User: A lysine on one strand of my target sits between two acidic side chains, one from each chain of an antibody Fv. The target is a Seriola protein containing the C-terminal domain of translation elongation factor IF5A.

Target sequence: LCSDGIKRNNENELSSFHVIGICDGFLVLMDGKGETREDLKLPDGDLGKDIEKKLASGEEFLVTVIKAIDEEHITLIKSTSFQ

Starting Fv: VH: DVQLQESGPSLVKPSQTLSLTCSVTGDSSSYLIWSWIRKFPGNRLEYMGYVDFGGGTVYNPSLKSRISITRDTSKNQYYLDLNSVTTEDTATYYCANEFGEYWGQGTLVTVSA VL: DIVLTQSPATLSVTPGNSVSLSCRASQSVGNMVHWYQQKSHESPRLLIKAASMRNSGIPSRFSGSGSGTDFTLSINSVETEDFGMYFCQQDYSDLSTFGGGTKLEIK

Here is the predicted structure of the unmutated complex.
């Protein structure tokens, strides 16, 4: 079963999260504490397709979430090289 | 509330390696990405690169043969190594979190014979 | 690399007047432009993130606008503490870049 993780704060903000999976159409996002959240849906369109492609390939990646006035959206994918 | 502080030598000779430490205190555990930025004389800023929570990195291509950014999770410290420095590497060096909400105070490093 | 061109290089203004600073990107960066103020001997201070979102604690006289390639930082009724350098930064590509800066000085 999916579970809720991180509570959102009400201020406008940018945050990045590790994407570790999809559960019931929702992204499983993990912060630097290892805490997860599952309250953001997989985006429609090309962004959502890119996320699914990266998860299927086993690539580790981040997304940037923008929060404005009680709405949160995925805005970017960031890819990195592990050491 | 997060605080960053850069530390390391203020004078380095050409051809040597510049090594700096960013020490992070406060409630920083939710942030994934930590960056190094430098400001040259003449007020030009250059993004040098970052390291993420899992140890992944992105480096400025102009530096990628010379730069290494690493982390020590247990100490909450982030390290910059820049090899083979020249006088053109004289700058104030900063660490910052991903979106620049928090910056260290900066450390001036002079590269001089 | 995405090049950010800031104009003007120097802007002289009498306190109380309003100004606009320009940042133009060499290719689209969506809304992922951030604006910083840097005074002498200080670290950069984040003013605006994601083109238009004021950072916590930033006075309302600062506002940002734009998307794509053209971005503007506006300062209504400039105060004496506002003089200094202003930089834009794109955070759209895997490698972030900064503009060359605009110096805001007293007329």
């Amino acid at each position: 079963l999916c579970s809720d993780g991180i509570k959102r704060n009400n201020e406008n903000e940018l945050s990045s999260f590790h994407v570790i999976g999809i559960c019931d159409g929702f992204l499983v996002l993990m912060d630097g504490k290892g805490e997860t959240r599952e309250d953001l849906k997989l985006p429609d369109g090309d962004l959502g397709k890119d996320i699914e492609k990266k998860l299927a390939s086993g690539e580790e990646f981040l997304v940037t979430v923008i929060k404005a006035i009680d709405e949160e959206h995925i805005t970017l994918i960031k890819s990195t090289s592990f050491q | 509330d997060v605080q960053l502080q850069e530390s390391g030598p203020s004078l380095v000779k050409p051809s040597q390696t510049l090594s700096l430490t960013c020490s992070v205190t406060g409630d920083s555990s939710s942030y994934l990405i930590w960056s190094w930025i430098r400001k040259f004389p003449g007020n030009r800023l250059e993004y040098m690169g970052y390291v993420d929570f899992g140890g992944g990195t992105v480096y400025n291509p102009s530096l990628k043969s010379r730069i290494s950014i690493t982390r020590d999770t247990s100490k909450n410290q982030y390290y910059l190594d820049l090899n083979s420095v020249t006088t053109e590497d004289t700058a104030t060096y900063y660490c910052a979190n991903e979106f620049g909400e928090y910056w260290g105070q900066g450390t001036l490093v002079t590269v001089s014979a | 690399d995405i090049v950010l061109t800031q104009s003007p290089a120097t802007l002289s203004v009498t306190p109380g007047n309003s100004v606009s600073l320009s940042c133009r990107a060499s290719q689209s960066v969506g809304n992922m432009v951030h604006w910083y103020q840097q005074k002498s001997h200080e670290s950069p201070r984040l003013l605006i993130k994601a083109a238009s979102m004021r950072n916590s604690g930033i006075p309302s006289r600062f506002s940002g606008s734009g998307s794509g390639t053209d971005f503007t930082l506006s300062i209504n009724s400039v105060e004496t503490e506002d003089f200094g350098m202003y930089f834009c930064q794109q955070d759209y590509s895997d490698l972030s870049t900064f503009g060359g800066g605009t110096k805001l000085e007293i007329k």

Advisor: That lysine is K78, salt-bridged to HC E98 and LC D91. HC and LC mark the binder's heavy and light chains, each numbered sequentially; residues without a prefix belong to the target. All structures and binding changes here come from computation, not measurement. Each step is compared with the baseline, the best design so far.

User: What do HC L32F and HC F53H do?

Advisor: HC L32, in CDR-H1, lies against S16, F17, D31 and G32, while HC F53, in CDR-H2, meets H18. Predicted affinity is essentially unchanged. The new phenylalanine adds L62 and F82, and the histidine trades H18 for F82, so gains and losses may cancel.

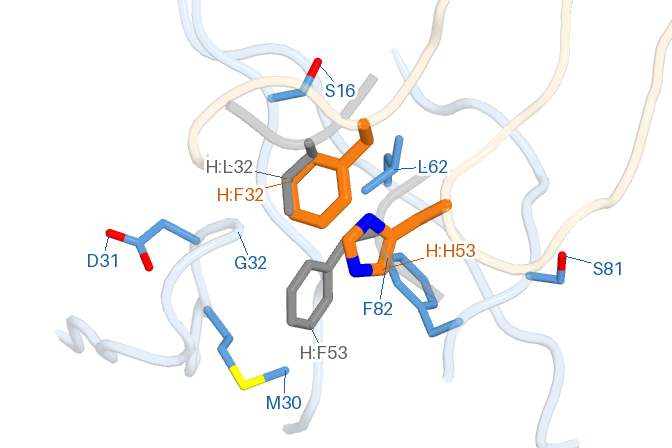
HC L32F and HC F53H near S16, L62 and F82, with old side chains gray, new ones orange and target residues blue. These views use one predicted model apiece and draw its polar contacts as dashes; the discussion ignores those that don't recur across predictions.

User: And HC Y31R?

Advisor: This CDR-H1 tyrosine has no stable partner. The predicted effect is neutral. Arginine hydrogen-bonds to S15 and the L14 backbone, perhaps offset by loss of the bridge between HC E98 and K78.

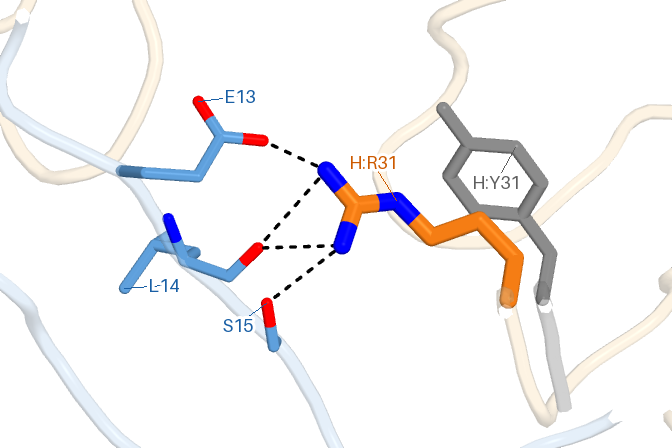
HC Y31R beside L14 and S15.

User: What about HC G55M with LC M32Y?

Advisor: HC G55 skims S81 through Q83, and LC M32, in CDR-L1, rests on L76. Predicted affinity holds level. Tyrosine keeps L76 and hydrogen-bonds to T75, but HC D52 loses its bond to T80, possibly an even trade.

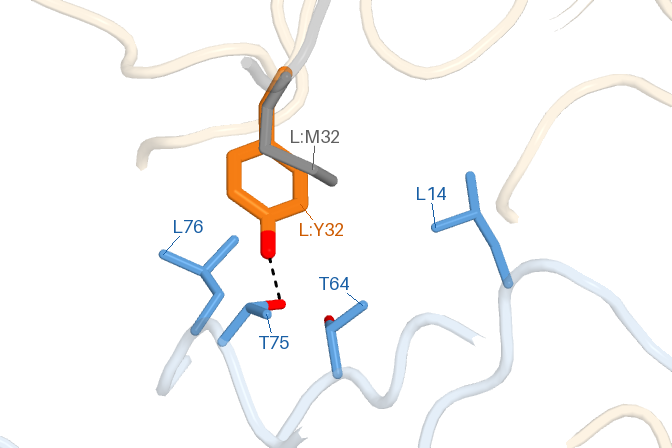
LC M32Y with T75 and L76.

User: Suppose LC M32Y comes with HC Y59S and HC F99Q.

Advisor: Besides LC M32 on L76, this involves HC Y59, hydrogen-bonded to Q83, and HC F99, which covers L14, S15 and T64 from CDR-H3. Predicted affinity decreases. No reliable bound structure emerges, though the tolerance of LC M32Y earlier casts suspicion on the HC replacements.

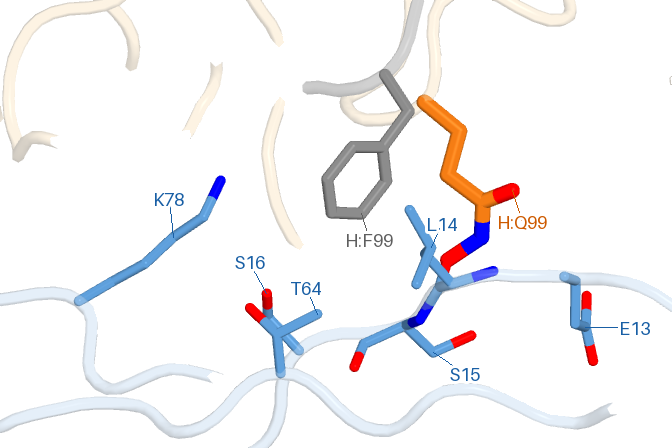
HC F99Q near L14, S15 and T64.

User: How does LC D94S fare?

Advisor: This CDR-L3 aspartate only grazes K78 and S79. The predicted effect is negligible, so the starting design remains the baseline. Serine just brushes S79, probably too lightly to matter.

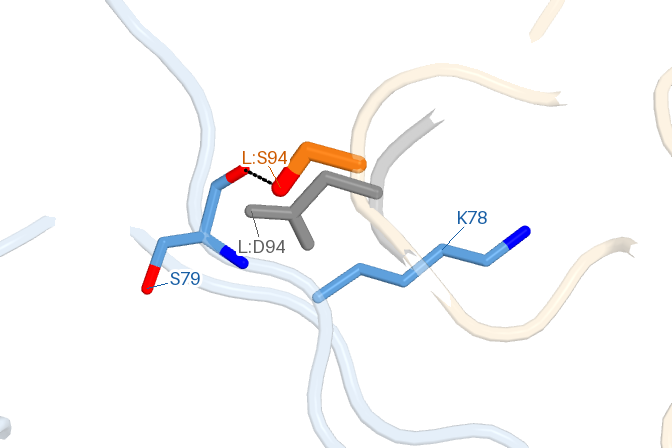
LC D94S beside K78 and S79.

User: What of HC Y50W plus HC V58A?

Advisor: Both original CDR-H2 residues lean on T80. Predicted affinity increases, and the pair enters the baseline. Tryptophan spans T80 and L62, alanine has no lasting contact, and LC K49 gains a salt bridge to E13. The larger ring plausibly buries more of the hydrophobic L62, although neither replacement is tested alone.

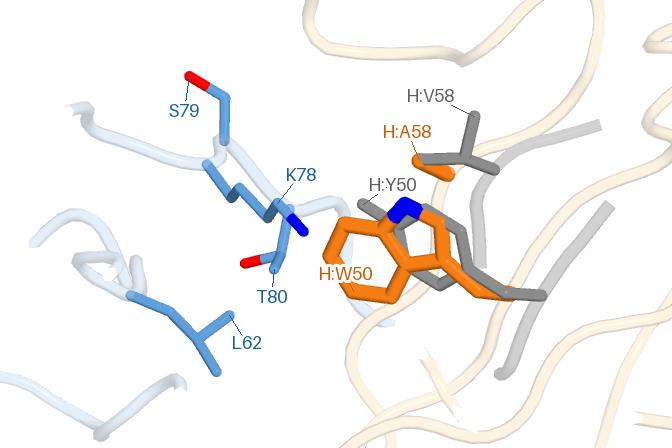
HC Y50W and HC V58A near L62 and T80.

User: And HC S30G?

Advisor: The serine, in CDR-H1, hardly reaches N12. The predicted effect is positive, and glycine is carried forward. Its backbone hydrogen-bonds to that of G32, while HC S28 takes over from HC S29 in bonding to K33. Glycine's flexibility may help the two loops fit together.

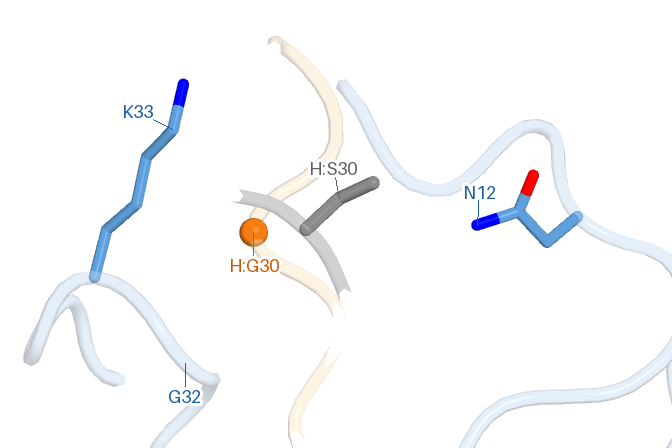
HC S30G with N12, G32 and K33.

User: What happens with HC G54S and LC D94K?

Advisor: HC G54 sits at the edge of H18 and F82, and LC D94 now hydrogen-bonds to the S79 backbone. Predicted affinity stays about the same, so neither is kept. Lysine lies along S79 and T80 and bonds to S81, but HC E98 loses its bridge to K78, which may cancel the gain.

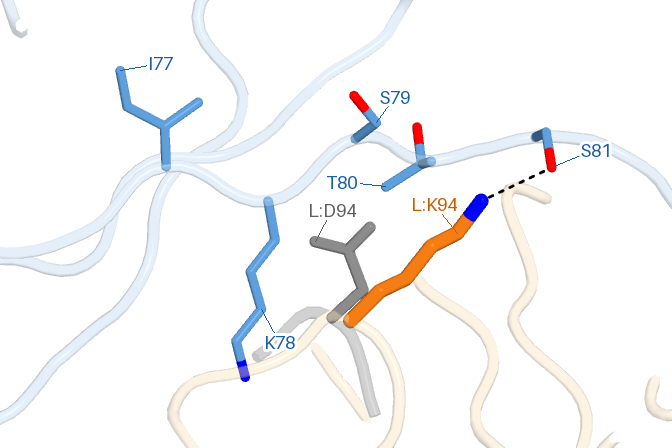
LC D94K alongside K78, S79, T80 and S81.

User: Does LC Y92F change anything?

Advisor: This CDR-L3 tyrosine has only glancing contact with L76 and K78. The predicted effect is neutral, and the baseline stands. Phenylalanine sits similarly, suggesting that the hydroxyl contributes little.

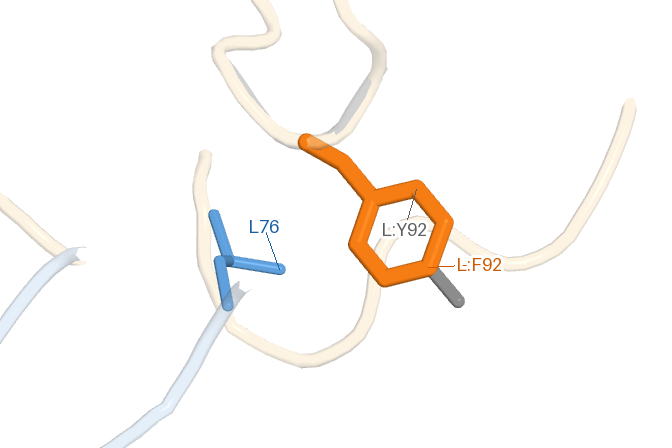
LC Y92F near L76.

User: How about HC G54M?

Advisor: The glycine lightly touches H18 and F82. Predicted affinity does not appreciably move, so glycine stays. Methionine settles against H18, M30 and F82; the contacts don't explain why that brings nothing.

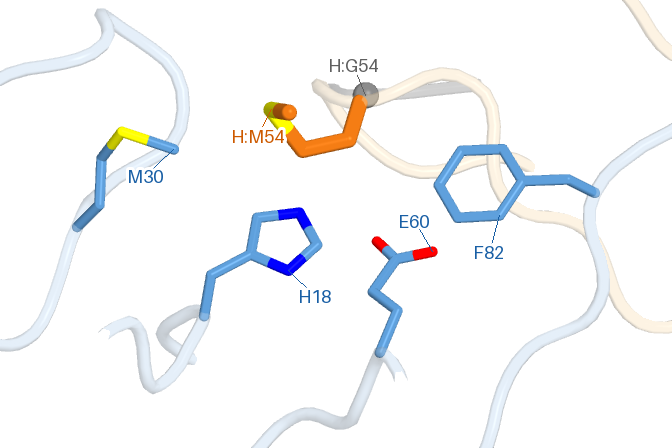
HC G54M among H18, M30 and F82.

User: And HC L32V together with LC D94S?

Advisor: HC L32 currently contacts S16, F17, H18 and L62, and LC D94 bonds to the S79 backbone. Predicted affinity increases, and both join the baseline. Valine exchanges F17 for D31, while serine keeps the bond and nestles against S79. The smaller valine may fit better, but serine's earlier neutral result comes from a different baseline, so the credit cannot be assigned.

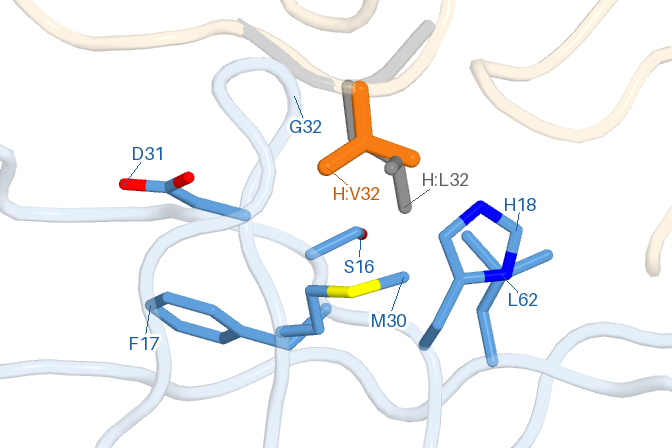
HC L32V with S16, H18, D31 and L62.

User: What about HC Y31R, HC F53A and LC N31V?

Advisor: HC F53 presses on H18, M30 and G32, whereas HC Y31 only skirts N12 and G32, and LC N31 grazes I66. The predicted effect is positive, so all three are retained. The new side chains make only faint contacts, and HC S29 gains a hydrogen bond to N12. Removing the ring at HC 53 might relieve crowding, but no single cause is isolated.

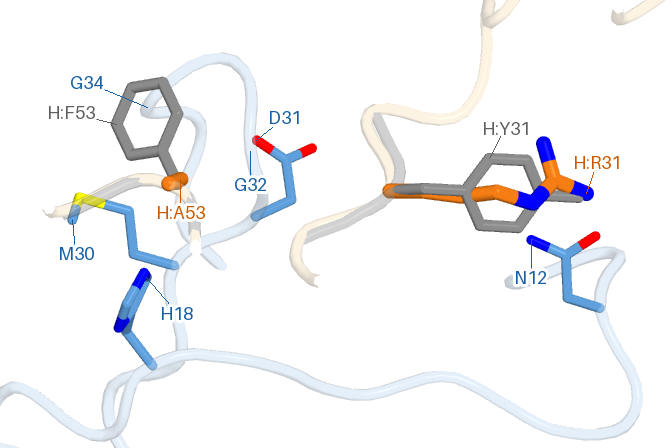
HC F53A and HC Y31R near N12, H18 and G32.

User: What do HC E98Q and HC F99V do?

Advisor: HC E98 bonds to S16 and pairs with K78, while HC F99 covers L14, S15 and T64. Predicted affinity decreases, and the pair is dropped. Glutamine keeps S16 but lacks the charge for a salt bridge, and valine reaches only L14. Either loss could be responsible.

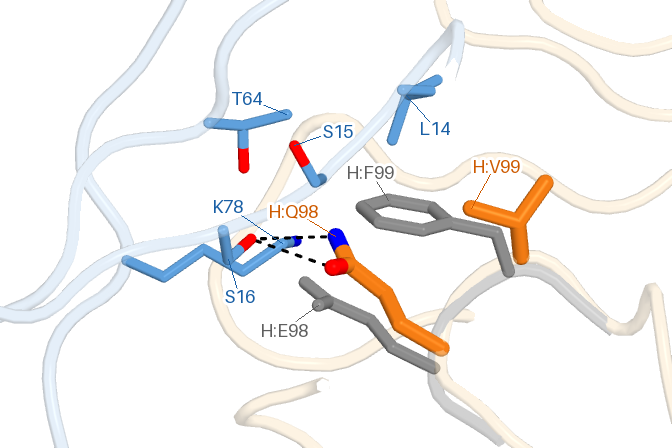
HC E98Q and HC F99V facing L14, S16, T64 and K78.

User: And LC R54L?

Advisor: This CDR-L2 arginine scarcely meets E13. No real change in affinity is predicted, and arginine stays. Leucine is equally peripheral, which probably explains the indifference.

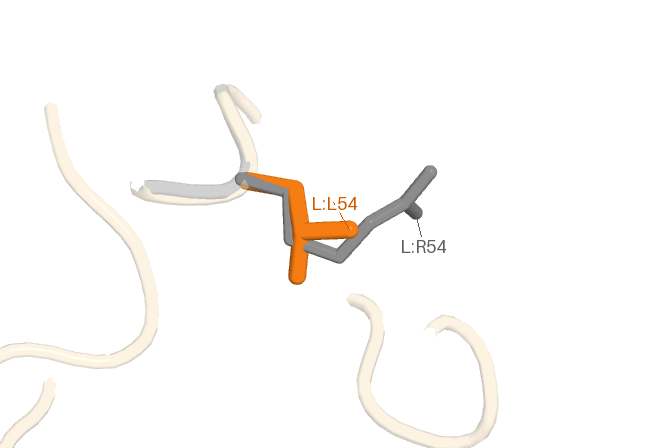
LC R54L, with no target residue close enough to draw.

User: What follows from HC G30S, HC V32H and HC F99W?

Advisor: HC G30 bonds to the G32 backbone, HC V32 touches H18, D31 and L62, and HC F99 lies on L14, S15 and T64. The predicted effect is strongly negative, and none is kept. Serine preserves the backbone bond, histidine adds contacts including a bond to the M30 backbone, and tryptophan shifts from T64 to S16. Burying a polar histidine, enlarging the ring and stiffening the loop are all possible costs.

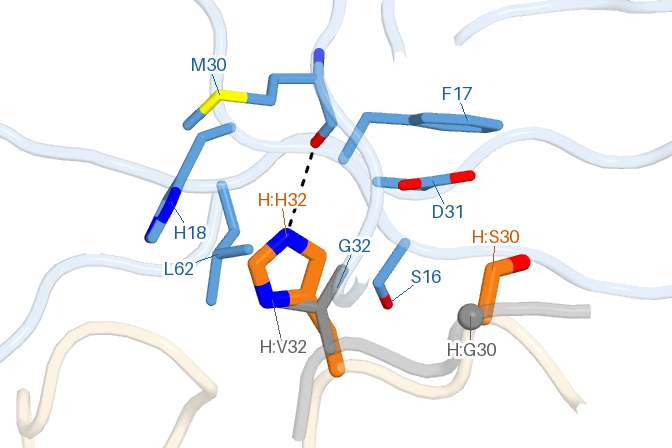
HC V32H and HC G30S near H18, M30 and G32.

User: How does HC G56L do?

Advisor: This CDR-H2 glycine just brushes T80. Predicted affinity decreases, so glycine remains. Leucine contacts E60 and T80, but HC W50 loses S79 and HC D52 loses L62, suggesting that the added bulk displaces the loop.

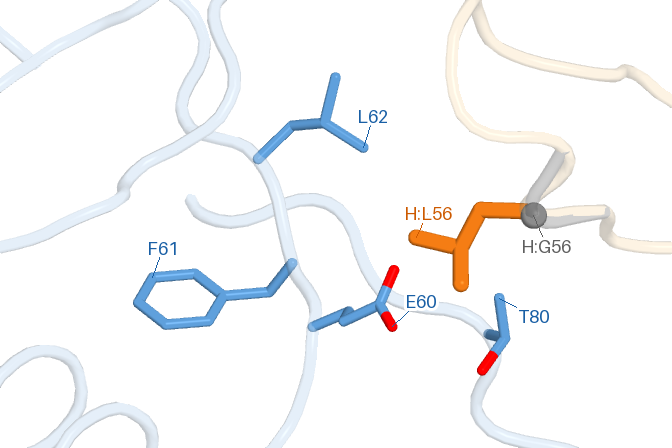
HC G56L beside E60, L62 and T80.

User: What about HC G54M on the present baseline?

Advisor: The glycine now grazes only H18. Predicted affinity increases, and methionine is adopted. It lies against H18, M30 and E60. Since the same replacement is neutral earlier, context evidently matters: HC F53A may have freed surface on H18 and M30, though other positions have changed too.

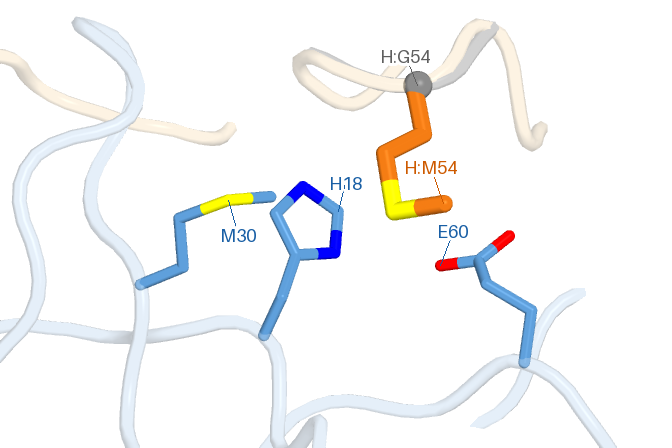
HC G54M with H18, M30 and E60.

User: Which design is best overall?

Advisor: The one carrying HC S30G, HC Y31R, HC L32V, HC Y50W, HC F53A, HC G54M, HC V58A, LC N31V and LC D94S. Its predicted binding is far better than the start's, with a confidently modelled interface.

Its sequence: VH: DVQLQESGPSLVKPSQTLSLTCSVTGDSSGRVIWSWIRKFPGNRLEYMGWVDAMGGTAYNPSLKSRISITRDTSKNQYYLDLNSVTTEDTATYYCANEFGEYWGQGTLVTVSA VL: DIVLTQSPATLSVTPGNSVSLSCRASQSVGVMVHWYQQKSHESPRLLIKAASMRNSGIPSRFSGSGSGTDFTLSINSVETEDFGMYFCQQDYSSLSTFGGGTKLEIK

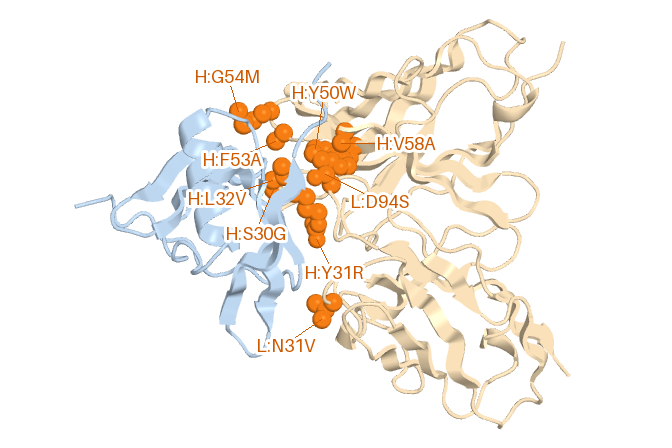
The whole final complex, target pale blue and binder pale orange, with side chains that differ from the start as orange spheres.

User: So what does this target want from a binder?

Advisor: The predictions favor acidic residues at HC 98 and LC 91 around K78, a lysine at LC 49 opposite E13, and phenylalanine at HC 99 over L14, S15 and T64. Around L62 and H18, they favor a combination of nonpolar shapes: tryptophan at HC 50, compact valine at HC 32, and methionine at HC 54 beside a small HC 53. Glycine suits HC 30, opposite the G32 backbone.

They argue against leucine's bulk at HC 56 and for caution at HC 99, where every replacement lowers predicted affinity, though always in company. Histidine at HC 32 and an uncharged HC 98 are suspect with the same caveat. Extra contacts alone are a poor guide, and a neutral replacement can deserve another try once its neighbors change.